# Side-chain requirements of a nanobody against monothiol glutaredoxin-S5

A surface that mixes exposed backbone with hydrophobic and charged side chains poses a double problem: a binder must cover the nonpolar patches while replacing the hydrogen bonds that polar groups made with water. Monothiol glutaredoxin-S5 from Pentapetalae presented such a site across its helices, strands and loops. All structures and binding effects were computed rather than measured.

Target sequence: MENLQKMISEKSVVIFSKNSCCMSHTIKTLFLDFGVNPTIYELDEINIGREIEQALAQLGCSPTVPVVFIGGQLVGGANQVMSLHLNRSLVPMLKRAGALWL

Starting nanobody: QVQLVESGGGSVQPGESLRLSCQASGRSISLLTTAWYRQAPGKQRELVARIFDFGYIIYGDSAWGRFTISRDNTRNTVYLQMTSLNVEDTAVYYCNGNGWDEYDPDYVLFYWGRGTQVTVSS

Predicted complex (target, then binder):
């Protein structure tokens, strides 16, 4: 839990993903189209990946990736990001988090 | 210190309704993203509903169409209105808070209540 809290506190947009997950690529592309460069952790490539998965499970997110945090707040997976976008809440959330540099 | 205290759980029959309450202390609920989670015995904890600090609401798959999250900033309380309950809704329901630390605004914290039991049986 402490490593998860540190990782989501240090960056404005954090995506937890696995290299095998194609939906993470779609969400990354969405952020890049807005001019946002998300910080992506590939849980299958990092030493603490299992620890982070256990922490995410306590937040109801395991085993499904991607898991997205914006401004330190849990959004959820791809569906929840798209819901924020369709509701026109995603861009304001990104601006409040300082992720939009314009 | 921030505390979340759930109430309103109990035993009901299928088809009945319950309203869960989560009262926060130590911080205004309007500064937190708050959520209801549930965990049945032997199952993983799952999201029921989330209300962001700015008011947008996301529902988990199990809550679709039957449950409503709301909050009352004057009472510092988040609610879960549950209708059309069935046996599969039997679980411990947890209140969760997610927000920046009041004393270190560069650090994010999660807060959990102890949970309230909901039992649906005929």
């Amino acid at each position: 839990m402490e490593n998860l809290q540190k990782m989501i506190s240090e960056k404005s947009v954090v995506i937890f993903s696995k290299n095998s997950c194609c939906m993470s690529h779609t969400i990354k592309t969405l952020f890049l189209d807005f001019g946002v460069n998300p910080t992506i952790y590939e849980l299958d490539e990092i030493n603490i990946g299992r620890e982070i998965e256990q922490a995410l499970a306590q937040l109801g997110c395991s085993p499904t990736v991607p898991v997205v945090f914006i401004g330190g707040q849990l959004v959820g997976g791809a569906n929840q990001v798209m819901s924020l976008h369709l509701n026109r809440s995603l861009v304001p959330m990104l601006k409040r988090a300082g992720a939009l540099w314009l | 210190q921030v505390q979340l205290v759930e109430s309103g759980g109990g035993s009901v029959q299928p088809g009945e309704s319950l309203r869960l309450s989560c009262q926060a202390s130590g911080r205004s609920i309007s500064l937190l993203t708050t959520a209801w989670y549930r965990q049945a015995p032997g199952k993983q904890r799952e999201l029921v509903a989330r209300i962001f600090d700015f008011g947008y609401i996301i529902y988990g798959d199990s809550a679709w169409g039957r449950f409503t999250i709301s909050r009352d900033n004057t009472r510092n309380t988040v609610y879960l209105q549950m209708t059309s309950l069935n046996v599969e809704d039997t679980a411990v329901y947890y209140c969760n808070g997610n927000g920046w630390d009041e004393y270190d605004p560069d650090y994010v914290l999660f807060y959990w209540g102890r949970g309230t039991q909901v039992t649906v049986s005929s």

Numbering is sequential along each chain rather than by an antibody scheme, and all substitutions were in the binder.

## I58M

The CDR2 substitution I58M improved predicted binding and was carried forward. Isoleucine had rested against target Q80, whereas methionine reached both Q80 and L84. Its longer, flexible chain probably covered more of this helix.

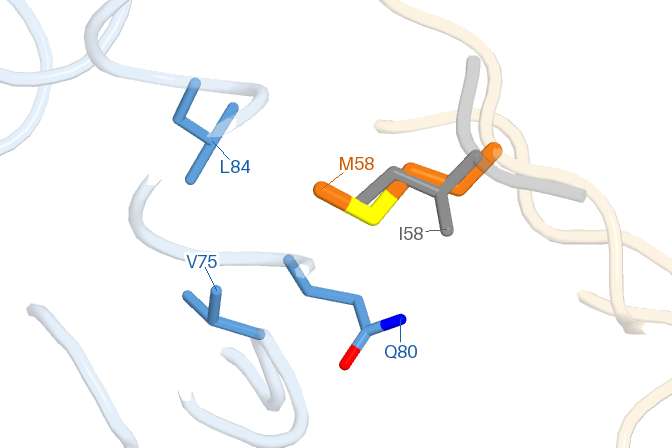
I58M beside target V75, Q80 and L84, with the old side chain gray, the new one orange and target residues blue. These views use one predicted model apiece and draw its polar contacts as dashes; only those that persist from model to model count as bonds in the text.

## D53H/D106R/Y107P

D53H/D106R/Y107P was a far poorer predicted binder than the best design so far. In CDR2, H53 lay against target Q73 and M93 but gave up the salt bridge to R96. In CDR3, P107 lost tyrosine's hydrogen bond and packing with target Q5, and R106 found no steady partner. Either lost polar interaction could have contributed.

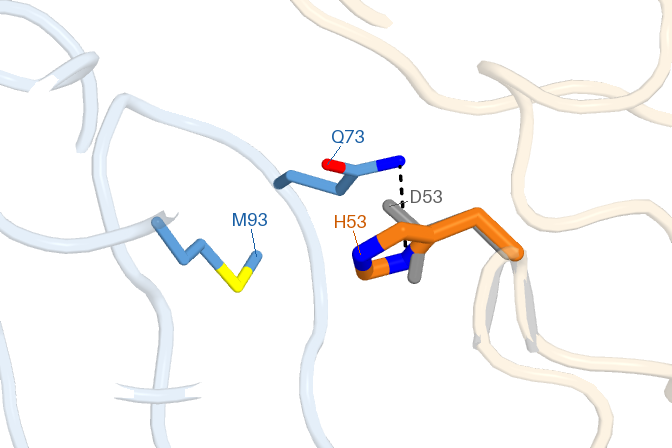
D53H with target Q73 and M93, the old binder laid onto the new pose.

## N98S/D106S/V108A

Predicted binding was greatly reduced by N98S/D106S/V108A. Binder N98 had hydrogen-bonded to the backbone of target G72 and L74; serine, perhaps too short to bridge them, bonded to Q73 instead. A108 kept its backbone hydrogen bond to target S9 but lost packing there, while S106 gained a backbone bond to the same residue.

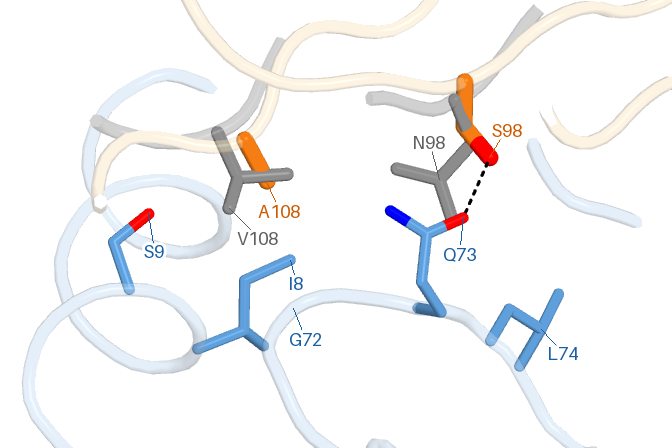
V108A and N98S with target I8, S9, G72, Q73 and L74.

## I57T/D106S/L109Q

I57T/D106S/L109Q was a better predicted binder, and all three substitutions joined I58M in the best design so far. Leucine had only grazed target Q5, whereas the Q109 amide hydrogen-bonded to it, as now did the backbone of binder V108. Positions 57 and 106 still made little or no contact, so Q109 was the likeliest contributor, although it was not tested alone.

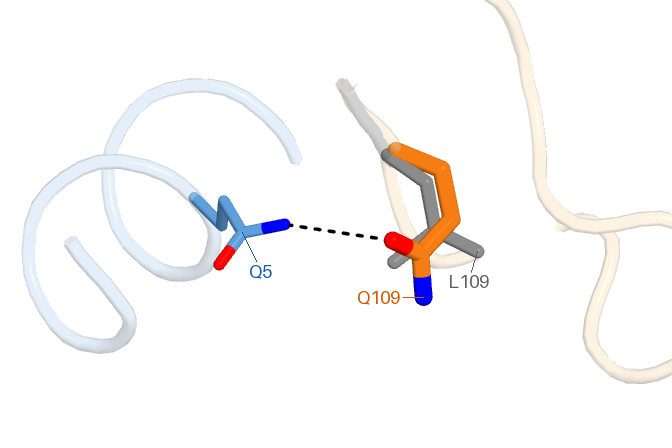
L109Q beside target Q5.

## N98S/Y107Q/V108P

With N98S/Y107Q/V108P, predicted binding was greatly reduced, and the complex could not be modelled reliably. The original residues had hydrogen-bonded to target G72, L74, Q5 and S9. Proline lacks a backbone NH and may have disrupted the bonding at position 108, but the three effects were inseparable.

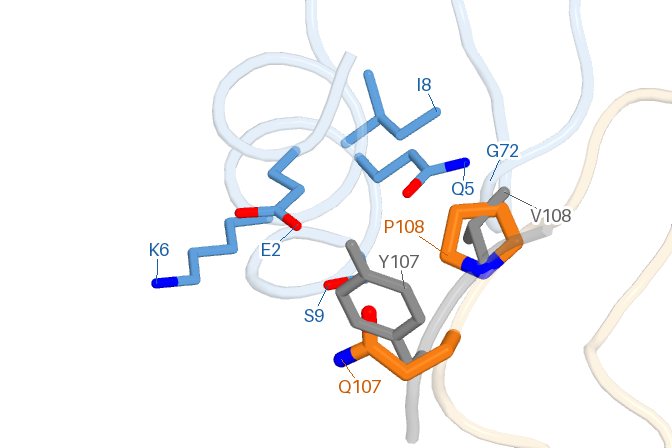
V108P and Y107Q with target E2, Q5, K6, I8, S9 and G72.

## F52H

F52H alone made a far poorer predicted binder. Both rings contacted target M93 from CDR2, and binder R50 even gained a hydrogen bond to the target V75 backbone, so the contacts did not explain the result. A polar imidazole may have suited this largely hydrophobic patch less well.

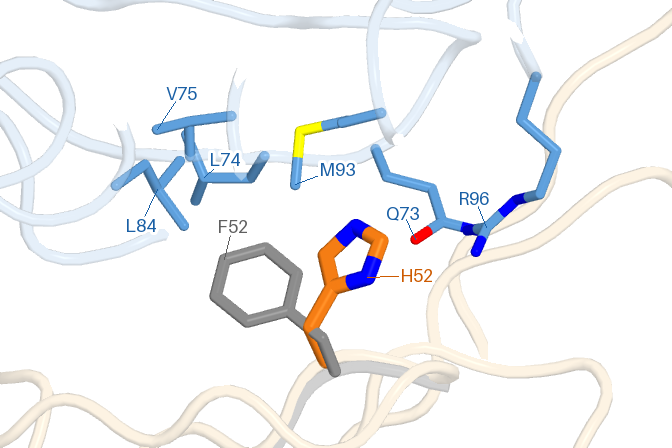
F52H among target Q73, L74, V75, L84, M93 and R96.

## N98Q

Lengthening a CDR3 amide through N98Q reduced predicted binding. Glutamine retained the bonds to the target G72 and L74 backbone and lay against Q73, but binder W100 lost its bond to target G71. Accommodating the extra methylene may have shifted the loop.

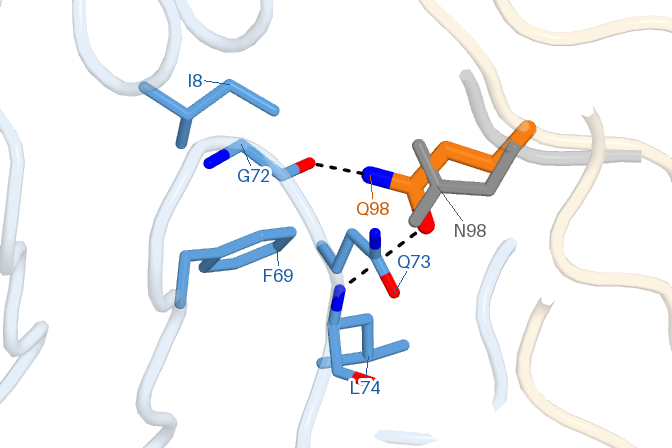
N98Q with target I8, F69, G72, Q73 and L74.

## N98Q/F110W

N98Q/F110W was a far poorer predicted binder. W110 added target L4 to the M1, Q5, I8 and L59 that phenylalanine had covered, but Q98 lost the bond to target G72, and W100 that to G71. The decline exceeded that of N98Q alone, suggesting that the bulkier ring compounded a poor fit.

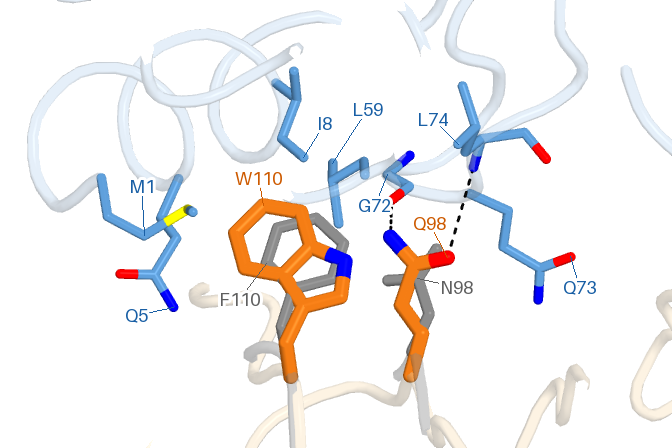
F110W and N98Q with target M1, Q5, I8, L59, G72, Q73 and L74.

## D53S/Q109Y

D53S/Q109Y greatly reduced predicted binding. Neutral S53 could not maintain the salt bridge to target R96. Y109 only brushed target Q5, which lost its hydrogen bonds to binder positions 108 and 109. New packing of binder F110 against target F69 apparently did not compensate.

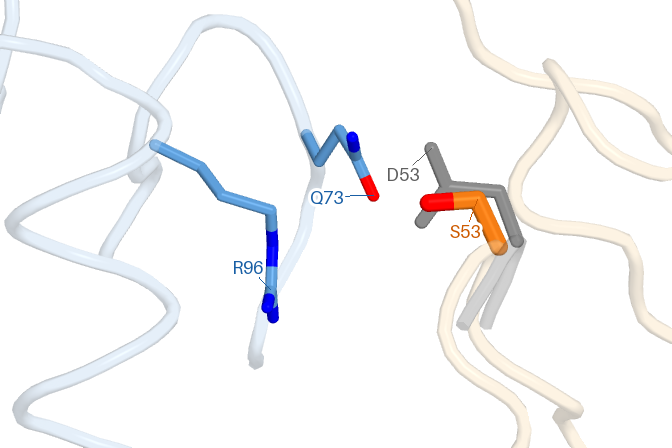
D53S with target Q73 and R96.

## R50N/N98Q/W100M

The variant R50N/N98Q/W100M was a poorer predicted binder. R50 had lain against target L74, and W100 against S9, G71 and G72; neither replacement held a steady contact. Q98 kept only the bond to target L74. Because N98Q alone caused a comparable decline, the cost of the other substitutions remained unclear.

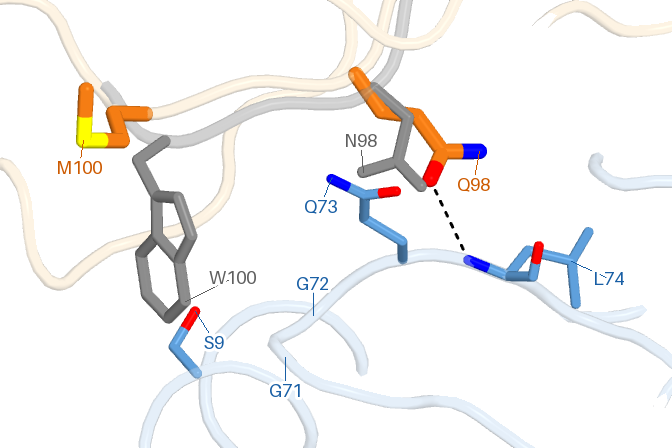
N98Q and W100M with target S9, G71, G72, Q73 and L74.

## W100R

Predicted binding was essentially unchanged by W100R, which was not retained. Arginine preserved the hydrogen bond to the target G71 backbone without tryptophan's packing against S9, G71 and G72. An aromatic ring therefore seemed dispensable at this CDR3 position.

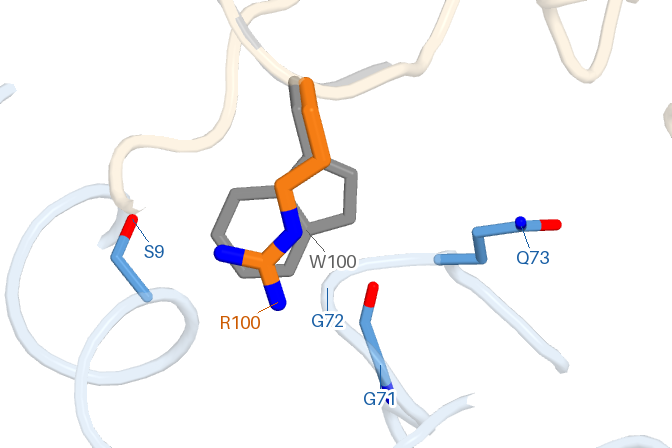
W100R with target S9, G71, G72 and Q73.

## N98Y

N98Y produced a far poorer predicted binder. No dependable binding geometry emerged, so new contacts could not be assigned. The phenol was probably too large for the space where asparagine had engaged the target G72 and L74 backbone.

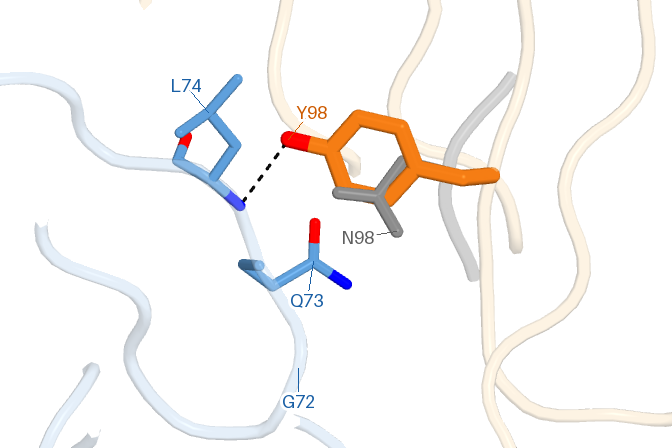
N98Y with target G72, Q73 and L74.

## N98E

The substitution N98E greatly reduced predicted binding and left the binder's placement uncertain. Unlike an amide, a carboxylate cannot donate hydrogen bonds, and burying its charge against the target backbone may explain why glutamate fared worse than the similarly sized glutamine.

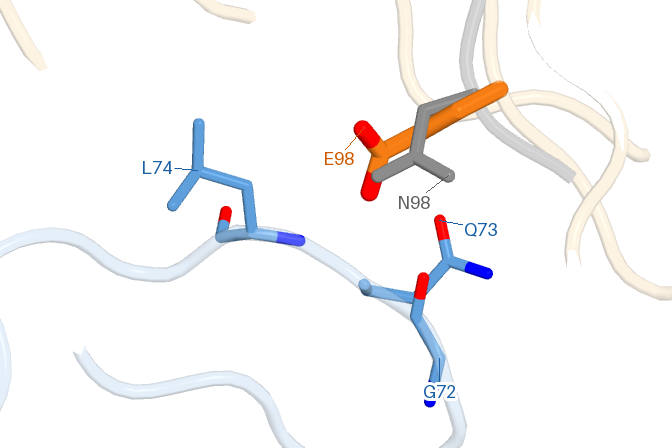
N98E with target G72, Q73 and L74, the variant laid onto the earlier design's pose.

## D53N/Y107F/F110Y

D53N/Y107F/F110Y was a far poorer predicted binder, with no reliable model of the complex. It removed the charge that had paired with target R96 and the hydroxyl of a tyrosine bonded to target Q5. It also added a hydroxyl to the ring that had faced target I8 and L59. Any of these changes could have been responsible.

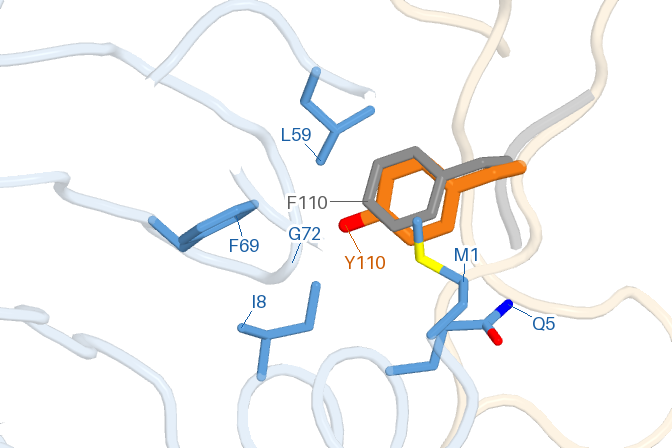
F110Y with target M1, Q5, I8, L59, F69 and G72, the variant laid onto the earlier design's pose.

## T33I/R50K

Predicted binding was greatly reduced with T33I/R50K, and the binder could not be placed with confidence. Isoleucine lacked the hydroxyl with which T33, in CDR1, could bond to target Q73. Lysine kept the charge of R50 but not its flat guanidinium near target L74. Neither substitution was tested alone.

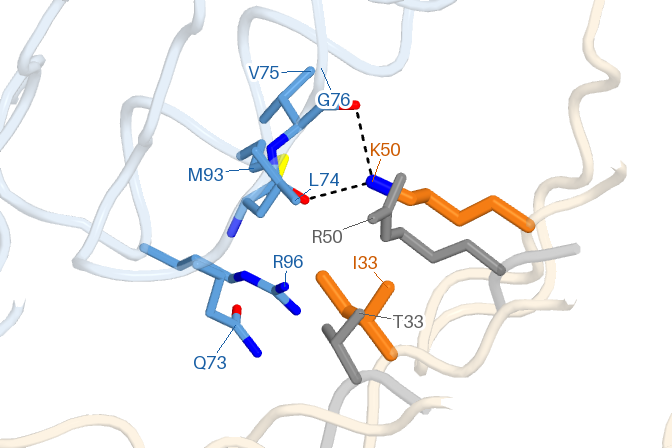
R50K and T33I with target Q73, L74, V75, G76, M93 and R96.

## M58D/V108A

M58D/V108A improved predicted binding, and both substitutions were kept. Direct contact nevertheless shrank: D58 left target L84 and only skimmed Q80, while A108 lost packing against target S9 but kept its backbone bonds to Q5 and S9.

Elsewhere, binder R50 exchanged packing for hydrogen bonds to the target L74 and V75 backbone, F52 gained contact with target L84, and W100 lost its bond to target G71. The gain may have come from this rearrangement, although neither substitution could be credited alone. With D106S and V108A both accommodated, N98S became the likeliest liability in N98S/D106S/V108A.

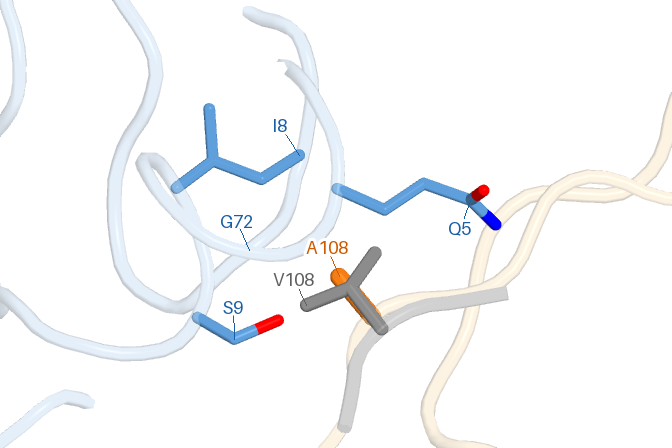
V108A with target Q5, I8, S9 and G72.

## I57T/I58D/D106S/V108A/L109Q

The best design overall carried these five substitutions. It was a far better predicted binder than the starting nanobody, and its interface was modelled with confidence.

Final sequence: QVQLVESGGGSVQPGESLRLSCQASGRSISLLTTAWYRQAPGKQRELVARIFDFGYTDYGDSAWGRFTISRDNTRNTVYLQMTSLNVEDTAVYYCNGNGWDEYDPSYAQFYWGRGTQVTVSS

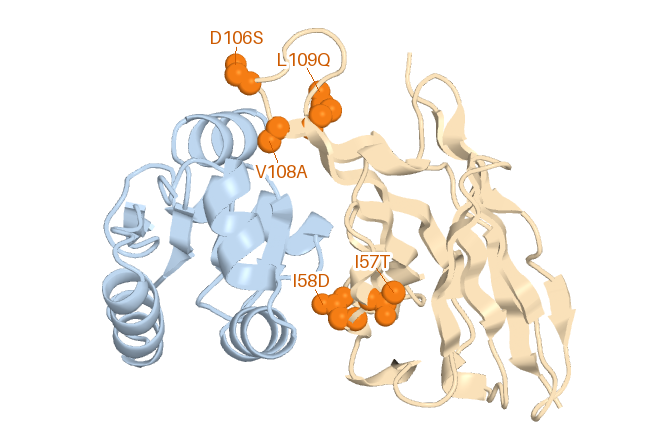
The whole final complex, with the target pale blue, the binder pale orange and side chains that differ from the start as orange spheres.

The predictions favored a binder that hydrogen-bonded along target G72 to V75 through T33, R50 and N98. The clearest preference was for asparagine's short amide at position 98, where longer, aromatic and acidic replacements all reduced predicted binding. Nearby, the favored design covered target L84 and M93 with its CDR2 aromatics, F52, F54 and Y56, and phenylalanine was strongly preferred to histidine at 52.

Evidence from combined substitutions supported an acid at binder position 53 opposite target R96, an amide at 109 for target Q5, and phenylalanine at 110 against target M1, I8 and L59. Position 108 accepted valine or alanine, both leaving the backbone free to bond, while 58 and 100 tolerated quite different side chains. The changes to avoid, according to these predictions, were replacing N98 or making the ring at 52 polar and, less certainly, neutralizing D53, placing proline at 108 or enlarging F110.